The target is an excisionase-like protein from Burkholderia, possibly a single domain of it.

Target sequence: MKIRLNLWLEREFFPPPAMRTASRWIKQGKIYPPPIKVGNAYYVEETAIYQDGKRPLRLAERLALQDVEERKKGSGTR

Starting nanobody, numbered sequentially along the chain: QVQLQESGGGLVMTGGSLRLSCAVSGRALHEYTIAWFRQAPGKEREFVSGMMWSSGFPYSADSVKDRFTISRDKTKNTVYLQMNSLKPEDTAVYYCAADRNFGGYIRLSARVYDYWGQGTQVTVSS

Predicted complex (target, then binder):
Amino acid sequence: MKIRLNLWLEREFFPPPAMRTASRWIKQGKIYPPPIKVGNAYYVEETAIYQDGKRPLRLAERLALQDVEERKKGSGTR
Amino acid sequence: QVQLQESGGGLVMTGGSLRLSCAVSGRALHEYTIAWFRQAPGKEREFVSGMMWSSGFPYSADSVKDRFTISRDKTKNTVYLQMNSLKPEDTAVYYCAADRNFGGYIRLSARVYDYWGQGTQVTVSS
Repeated sequence: MKIRLNLWLEREFFPPPAMRTASRWIKQGKIYPPPIKVGNAYYVEETAIYQDGKRPLRLAERLALQDVEERKKGSGTR
Repeated sequence: QVQLQESGGGLVMTGGSLRLSCAVSGRALHEYTIAWFRQAPGKEREFVSGMMWSSGFPYSADSVKDRFTISRDKTKNTVYLQMNSLKPEDTAVYYCAADRNFGGYIRLSARVYDYWGQGTQVTVSS
């Protein structure tokens, strides 16, 4: 499920990054899956990870994406 | 490439102490955080304590911070977890793991750690 960005930062990092740092990461595409903006707040999957954008996805991350895509394809294919 | 090997687990009574060791080998260790995770039966791995190798900057989870201390010996390439005042709820397989540092952060999720030891069992009896 999605949670507020500041909570995710506290759960994933010590020390928690400042919100301006996190905003920069979002603009740079370094949080996966990408956070969404609802009103003036960002929300992020609880299981989201920081990645530097140049690193190949780990096997577990690739398998998780494949499962999501297969579920979407099965429900949304015309 | 980083290799890790845990030792020092065992059976101990409630209130007792154990010291776990993680022997670390590999190149560029100064670029890594070494952390301890634990996994109780039927549960996911959870962060216990971690330390940036180069600076020695440590962080421990709130549930253990008053009882567990992480340290390192650079000459032996070893990270230690001193566990005091052990409780039955501390029973788990303890793993050490390595994560390449980024931006001065210790990462708290097992999913981001690339290198893992085989684990050492800690059992705390009442």

All structures and binding outcomes here come from computed predictions, not measurements.

## Mutant 1: F57V

When F57V is introduced, predicted binding is essentially unchanged. The binder's Phe57, in CDR2, rests against the target's Phe14. The smaller valine makes no lasting contact and the pose shifts, so this aromatic pairing appears dispensable. The starting design remains the parent sequence.

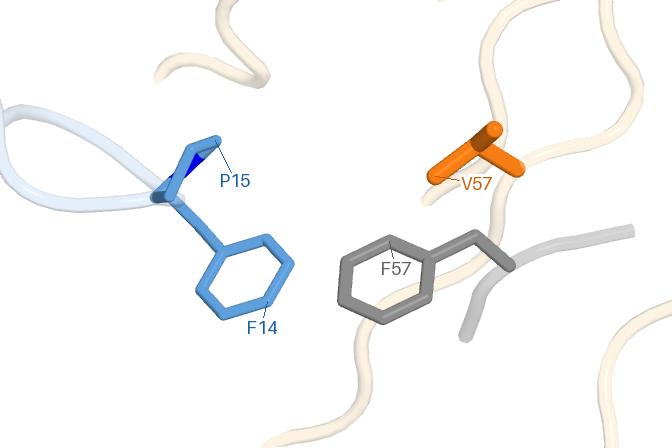
F57V beside the target's Phe14 and Pro15, with the old side chain gray, the new one orange and target residues blue. Dashes in these pictures mark polar contacts in a single prediction; the text counts only contacts that most of the models share.

## Mutant 2: F102D/L108R

The F102D/L108R mutant is predicted to engage the target less strongly than the parent sequence, and is dropped. In CDR3, Phe102 lies against the target's Tyr50. Aspartate trades that contact for a salt bridge to the target's Arg55, but sits near its like-charged Asp52. Arg108 keeps leucine's contacts with target residues Arg11, Glu12 and Phe13 and adds a hydrogen bond to the Glu10 backbone.

The pose shifts: binder residues Asp99 and Arg107 form salt bridges to the target's Arg58 and Glu12 respectively, while Ser109 lets go of Glu12. The new polar contacts may not repay the loss of two hydrophobic side chains.

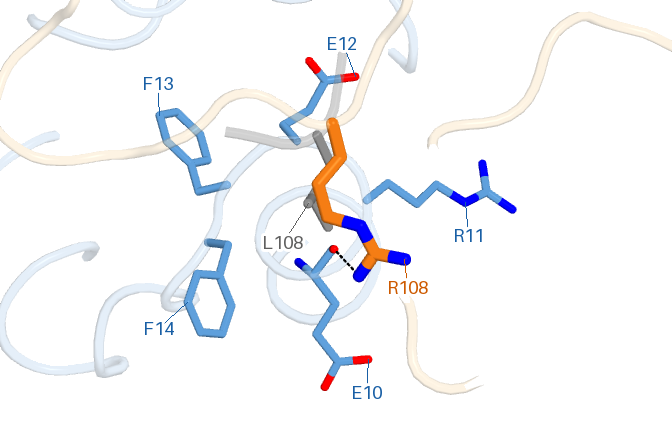
L108R beside target residues Glu10 to Phe14.

## Mutant 3: I106L

The model suggests that I106L lowers affinity, so it is not kept. Ile106, in CDR3, forms a backbone-to-backbone hydrogen bond with the target's Phe14. Leucine preserves it and adds side-chain packing, while the binder's Leu108 also reaches Phe14 and Arg107 bonds to the target's Glu12. These gains do not explain the decline; isoleucine's branching may better support the loop's shape.

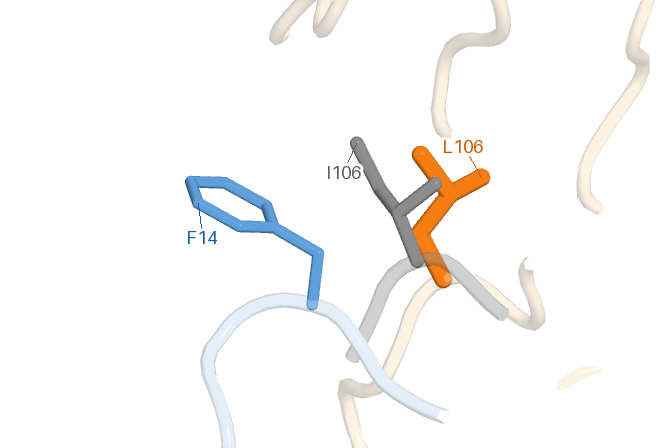
I106L beside the target's Phe14.

## Mutant 4: Y105N

With Y105N, predicted binding is greatly weakened, and the mutation is discarded. Tyr105, in CDR3, nestles against the target's Phe13, Pro15, Pro17 and Trp25. With asparagine, the model cannot place the binder reliably. A small polar amide is probably a poor substitute for a broad ring on this aromatic, proline-rich surface.

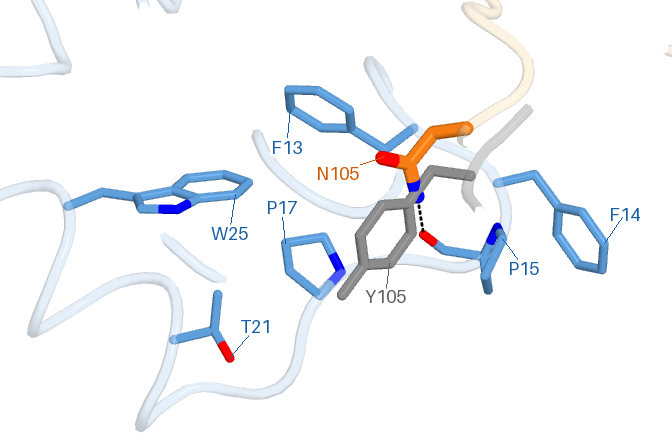
Y105N with the target's Phe13, Pro15, Pro17 and Trp25.

## Mutant 5: F57H

The F57H mutant is expected to bind about as strongly as the parent sequence, which stays in place. Histidine only grazes the target's Phe14, where phenylalanine packed, and the binder's Phe102 picks up the target's Phe13. As with valine, loosening the contact at position 57 seems to cost little.

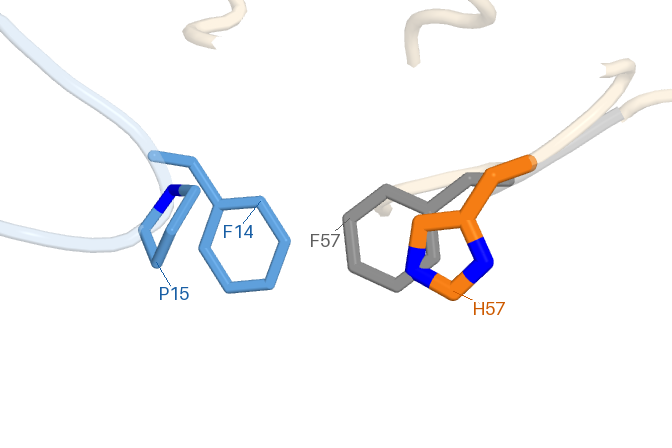
F57H near the target's Phe14 and Pro15.

## Mutant 6: M52E/F102L

The model leaves affinity about where it was with M52E/F102L, and neither mutation is adopted. Binder position 52, in CDR2, has no stable target contact as methionine or glutamate. Leu102 keeps phenylalanine's contact with the target's Tyr50 and extends to its Phe13 and Asp52, while Leu108 reaches the target's Phe14. The wider packing brings no net gain in this pairing.

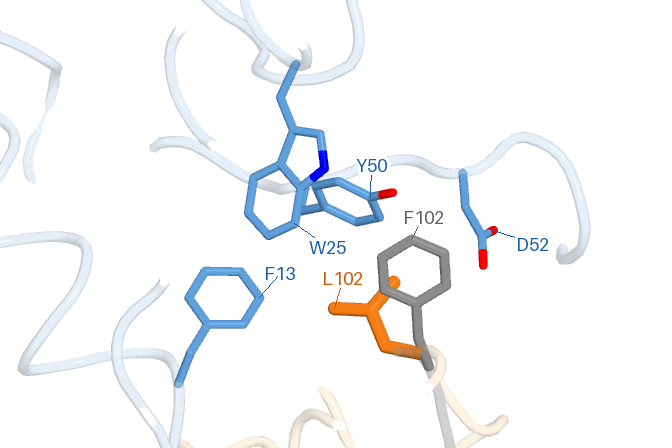
F102L among the target's Phe13, Trp25, Tyr50 and Asp52.

## Mutant 7: N101T/F102L

When N101T/F102L is introduced, predicted binding improves, and this mutant becomes the parent sequence. Position 101, in CDR3, makes no consistent target contact before or after. Leu102 meets the target's Phe13 as well as Tyr50. The pose shifts, with Leu108 reaching the target's Phe14 and Arg107 engaging its Glu12 through a salt bridge and a hydrogen bond to the backbone.

Leucine may fit well between the aromatic rings, and threonine may adjust the loop. Since F102L gives no gain alongside M52E, and neither mutation here is tried alone, the credit belongs to the pair.

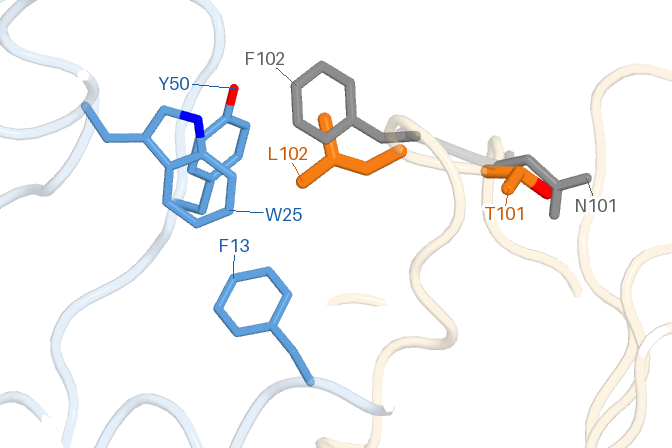
N101T/F102L with the target's Phe13, Trp25 and Tyr50.

## Mutant 8: I106S/R107I

The I106S/R107I mutant is predicted to bind far less strongly than the parent sequence, and is set aside. Ile106 supplies the backbone bond to the target's Phe14, and Arg107 contacts its Glu12 and Phe13. The mutant yields no trustworthy binding geometry. Serine removes hydrophobic bulk and isoleucine removes a long, charged side chain; either could unsettle this stretch of CDR3.

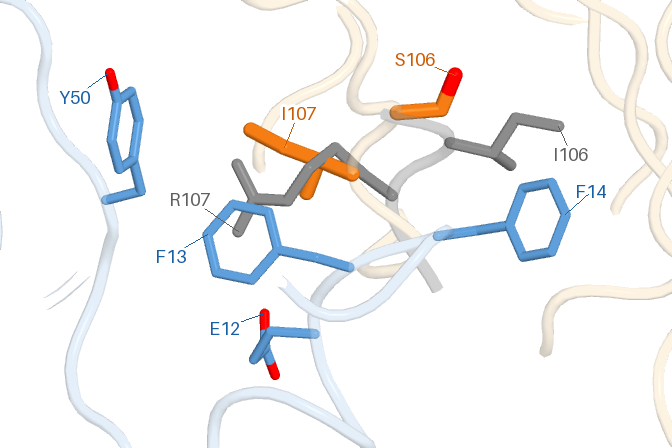
I106S/R107I with the target's Glu12, Phe13, Phe14 and Tyr50.

## Mutant 9: R107I/R111L

The model suggests that R107I/R111L leaves affinity much lower, so the parent sequence stands. Ile107 still touches the target's Phe13 but cannot bond to its Glu12 as arginine does. Arg111, also in CDR3, forms a salt bridge with Glu12 and hydrogen bonds to the target backbone at Thr47 and Ala48. Leu111 replaces these with a backbone hydrogen bond to the target's Arg58.

Ser109 also loses Glu12, although Leu102 gains the target's Trp25. Stripping this polar network plausibly explains the fall, but the two arginines' shares cannot be separated.

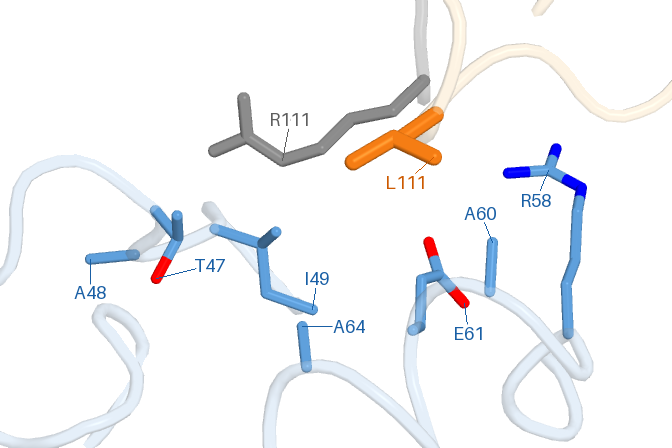
R111L near the target's Thr47, Ala48, Ile49 and Arg58.

## Mutant 10: A28G/M52E

Introducing A28G/M52E leaves predicted binding essentially unchanged, and the pair is not retained. Neither position 28, in CDR1, nor position 52 holds a target contact before or after. The binder's Arg107 leaves the target's Glu12 and approaches its like-charged Arg55, which hints that this salt bridge is optional.

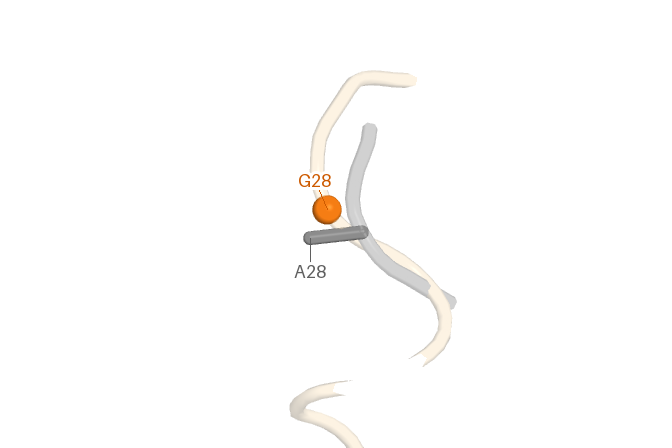
A28G, with no target residue close enough to draw.

## Mutant 11: I106V/L108I

The I106V/L108I mutant is modelled as binding far less strongly than the parent sequence, and is dropped. Val106 keeps the backbone bond to the target's Phe14. Ile108 keeps leucine's packing along target residues Arg11 to Phe14 and its backbone bond to Glu12. The contacts offer no explanation, though altered size and branching could spoil a close fit.

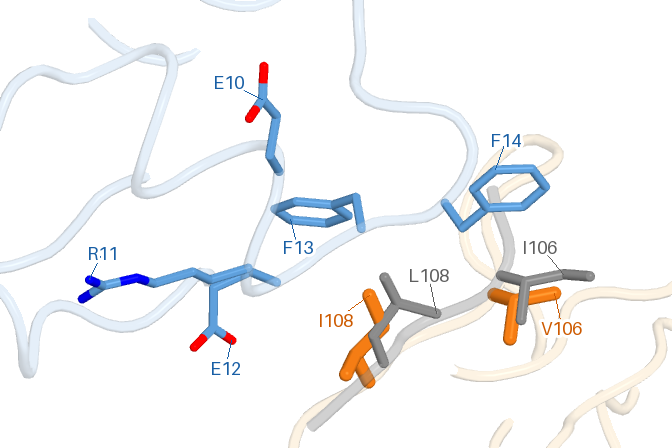
I106V/L108I along target residues Glu10 to Phe14.

## Mutant 12: Y105L/D114Q

The model puts affinity lower with Y105L/D114Q, which is not carried forward. Leu105 retains tyrosine's contacts with the target's Phe13, Pro15 and Trp25 but misses Pro17. Gln114, in CDR3, turns aspartate's salt bridge with the target's Arg58 into a hydrogen bond. Arg107 again moves from the target's Glu12 toward Arg55. Reduced coverage of the hydrophobic patch is a possible cause, as is the lost charge pair.

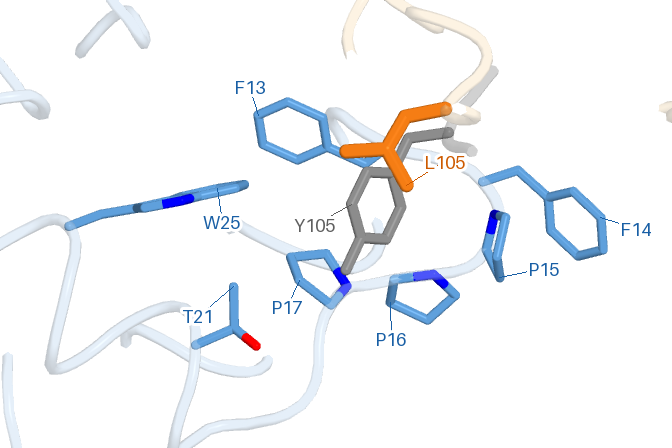
Y105L against the target's Phe13, Pro15, Pro17 and Trp25.

## Mutant 13: E31K

When E31K is introduced, predicted binding stays about the same, and so does the parent sequence. Neither glutamate nor lysine at this CDR1 position settles against the target, which probably explains why reversing the charge matters so little.

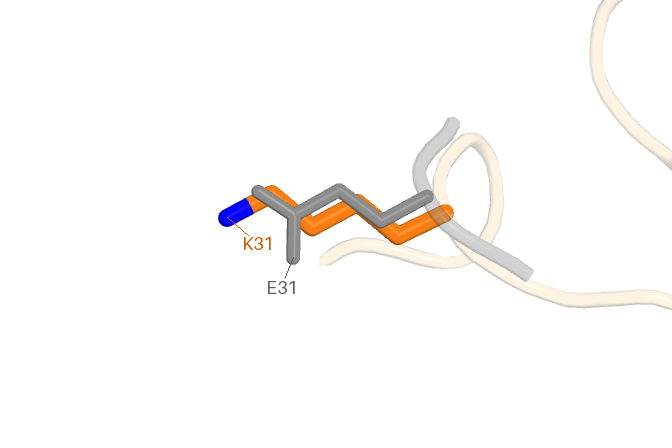
E31K, with no target residue near enough to show.

## Mutant 14: D99I

The D99I mutant is predicted to engage the target more strongly, and becomes the parent sequence, keeping N101T/F102L. Position 99, at the base of CDR3, has no persistent target contact as aspartate or isoleucine, and Arg107 and Ser109 both lose their bonds to the target's Glu12. The contacts do not account for the gain. A hydrophobic residue here may support the loop from within.

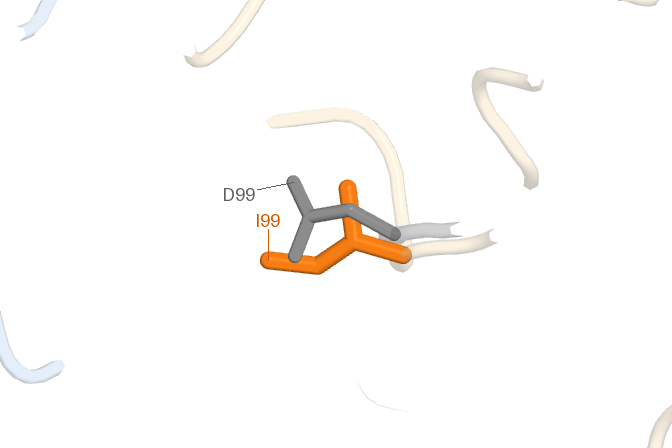
D99I, with no target residue within drawing range.

## Mutant 15: D114G

The model suggests that D114G leaves affinity where it was, and Asp114 is retained. Glycine gives up the salt bridge and packing with the target's Arg58, barely brushing it. That charge pair therefore seems to contribute little, which points toward Y105L as the likelier problem in mutant 12.

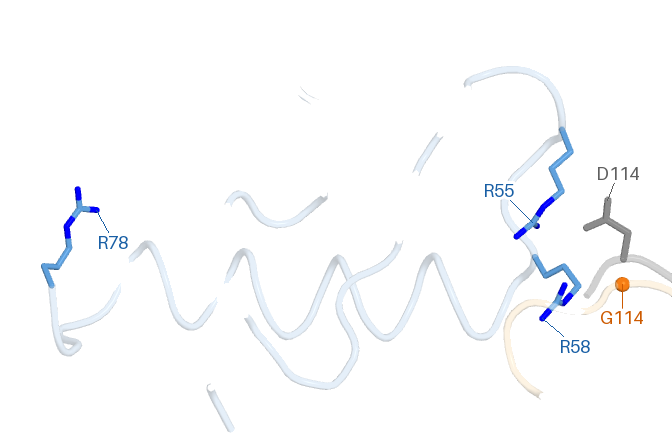
D114G near the target's Arg55, Arg58 and Arg78.

## Mutant 16: Y59I/Y105L

With Y59I/Y105L, predicted binding is sharply weakened, and the pair is discarded. Ile59, in CDR2, contacts the target's Phe14 as tyrosine does. Leu105 again misses the target's Pro17, and Leu102 loses its contact with the target's Phe13. This fits a need for tyrosine's broad ring at 105, though Y59I may share the cost.

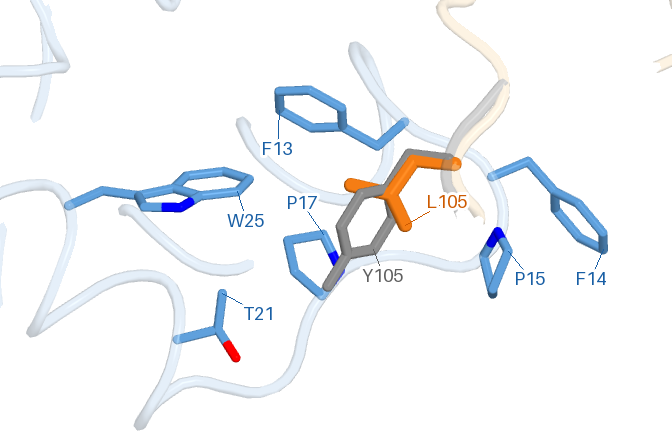
Y105L beside the target's Phe13, Pro15, Pro17 and Trp25.

## The final design

The best design overall is mutant 14, carrying D99I/N101T/F102L. It is predicted to bind much better than the starting nanobody, with moderate confidence in the modelled interface.

Final sequence: QVQLQESGGGLVMTGGSLRLSCAVSGRALHEYTIAWFRQAPGKEREFVSGMMWSSGFPYSADSVKDRFTISRDKTKNTVYLQMNSLKPEDTAVYYCAAIRTLGGYIRLSARVYDYWGQGTQVTVSS

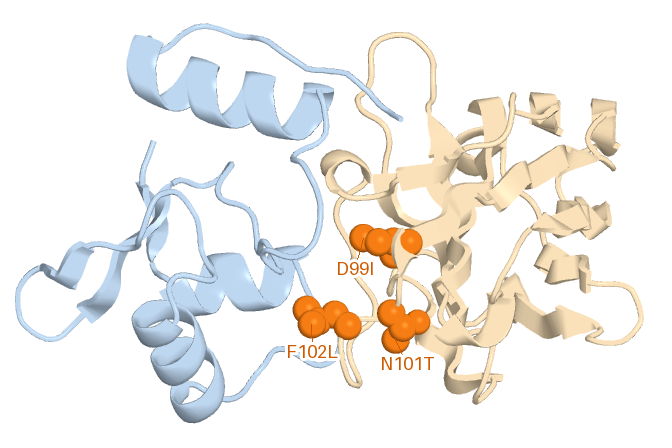
The final complex, with the target pale blue, the binder pale orange and side chains that differ from the start as orange spheres.

## What this target wants

The predictions favor a CDR3 that follows the target's backbone at Glu12 and Phe14 and covers the neighboring aromatic and proline residues. Keep the binder's Tyr105 against the target's Phe13, Pro15, Pro17 and Trp25. Keep Ile106 and Leu108, which supply the backbone hydrogen bonds; every mutant altering either fares worse, even with similar hydrophobic side chains.

At binder position 102, favor a hydrophobic residue against the target's Phe13 and Tyr50, ideally leucine accompanied by Thr101, with Ile99 at the loop's base. Retain Arg107 on the target's Phe13 and Arg111 on its Thr47 and Ala48 backbone, although neither forms a salt bridge to Glu12 in the final model. Tyr59, against the target's Phe14, is also safest left alone.

Binder positions 28, 31, 52, 57 and 114 tolerate the changes tried. Avoid shrinking Tyr105, charging 102 and 108 together, or making both arginines aliphatic. Extra salt bridges alone are a poor guide to predicted affinity for this target.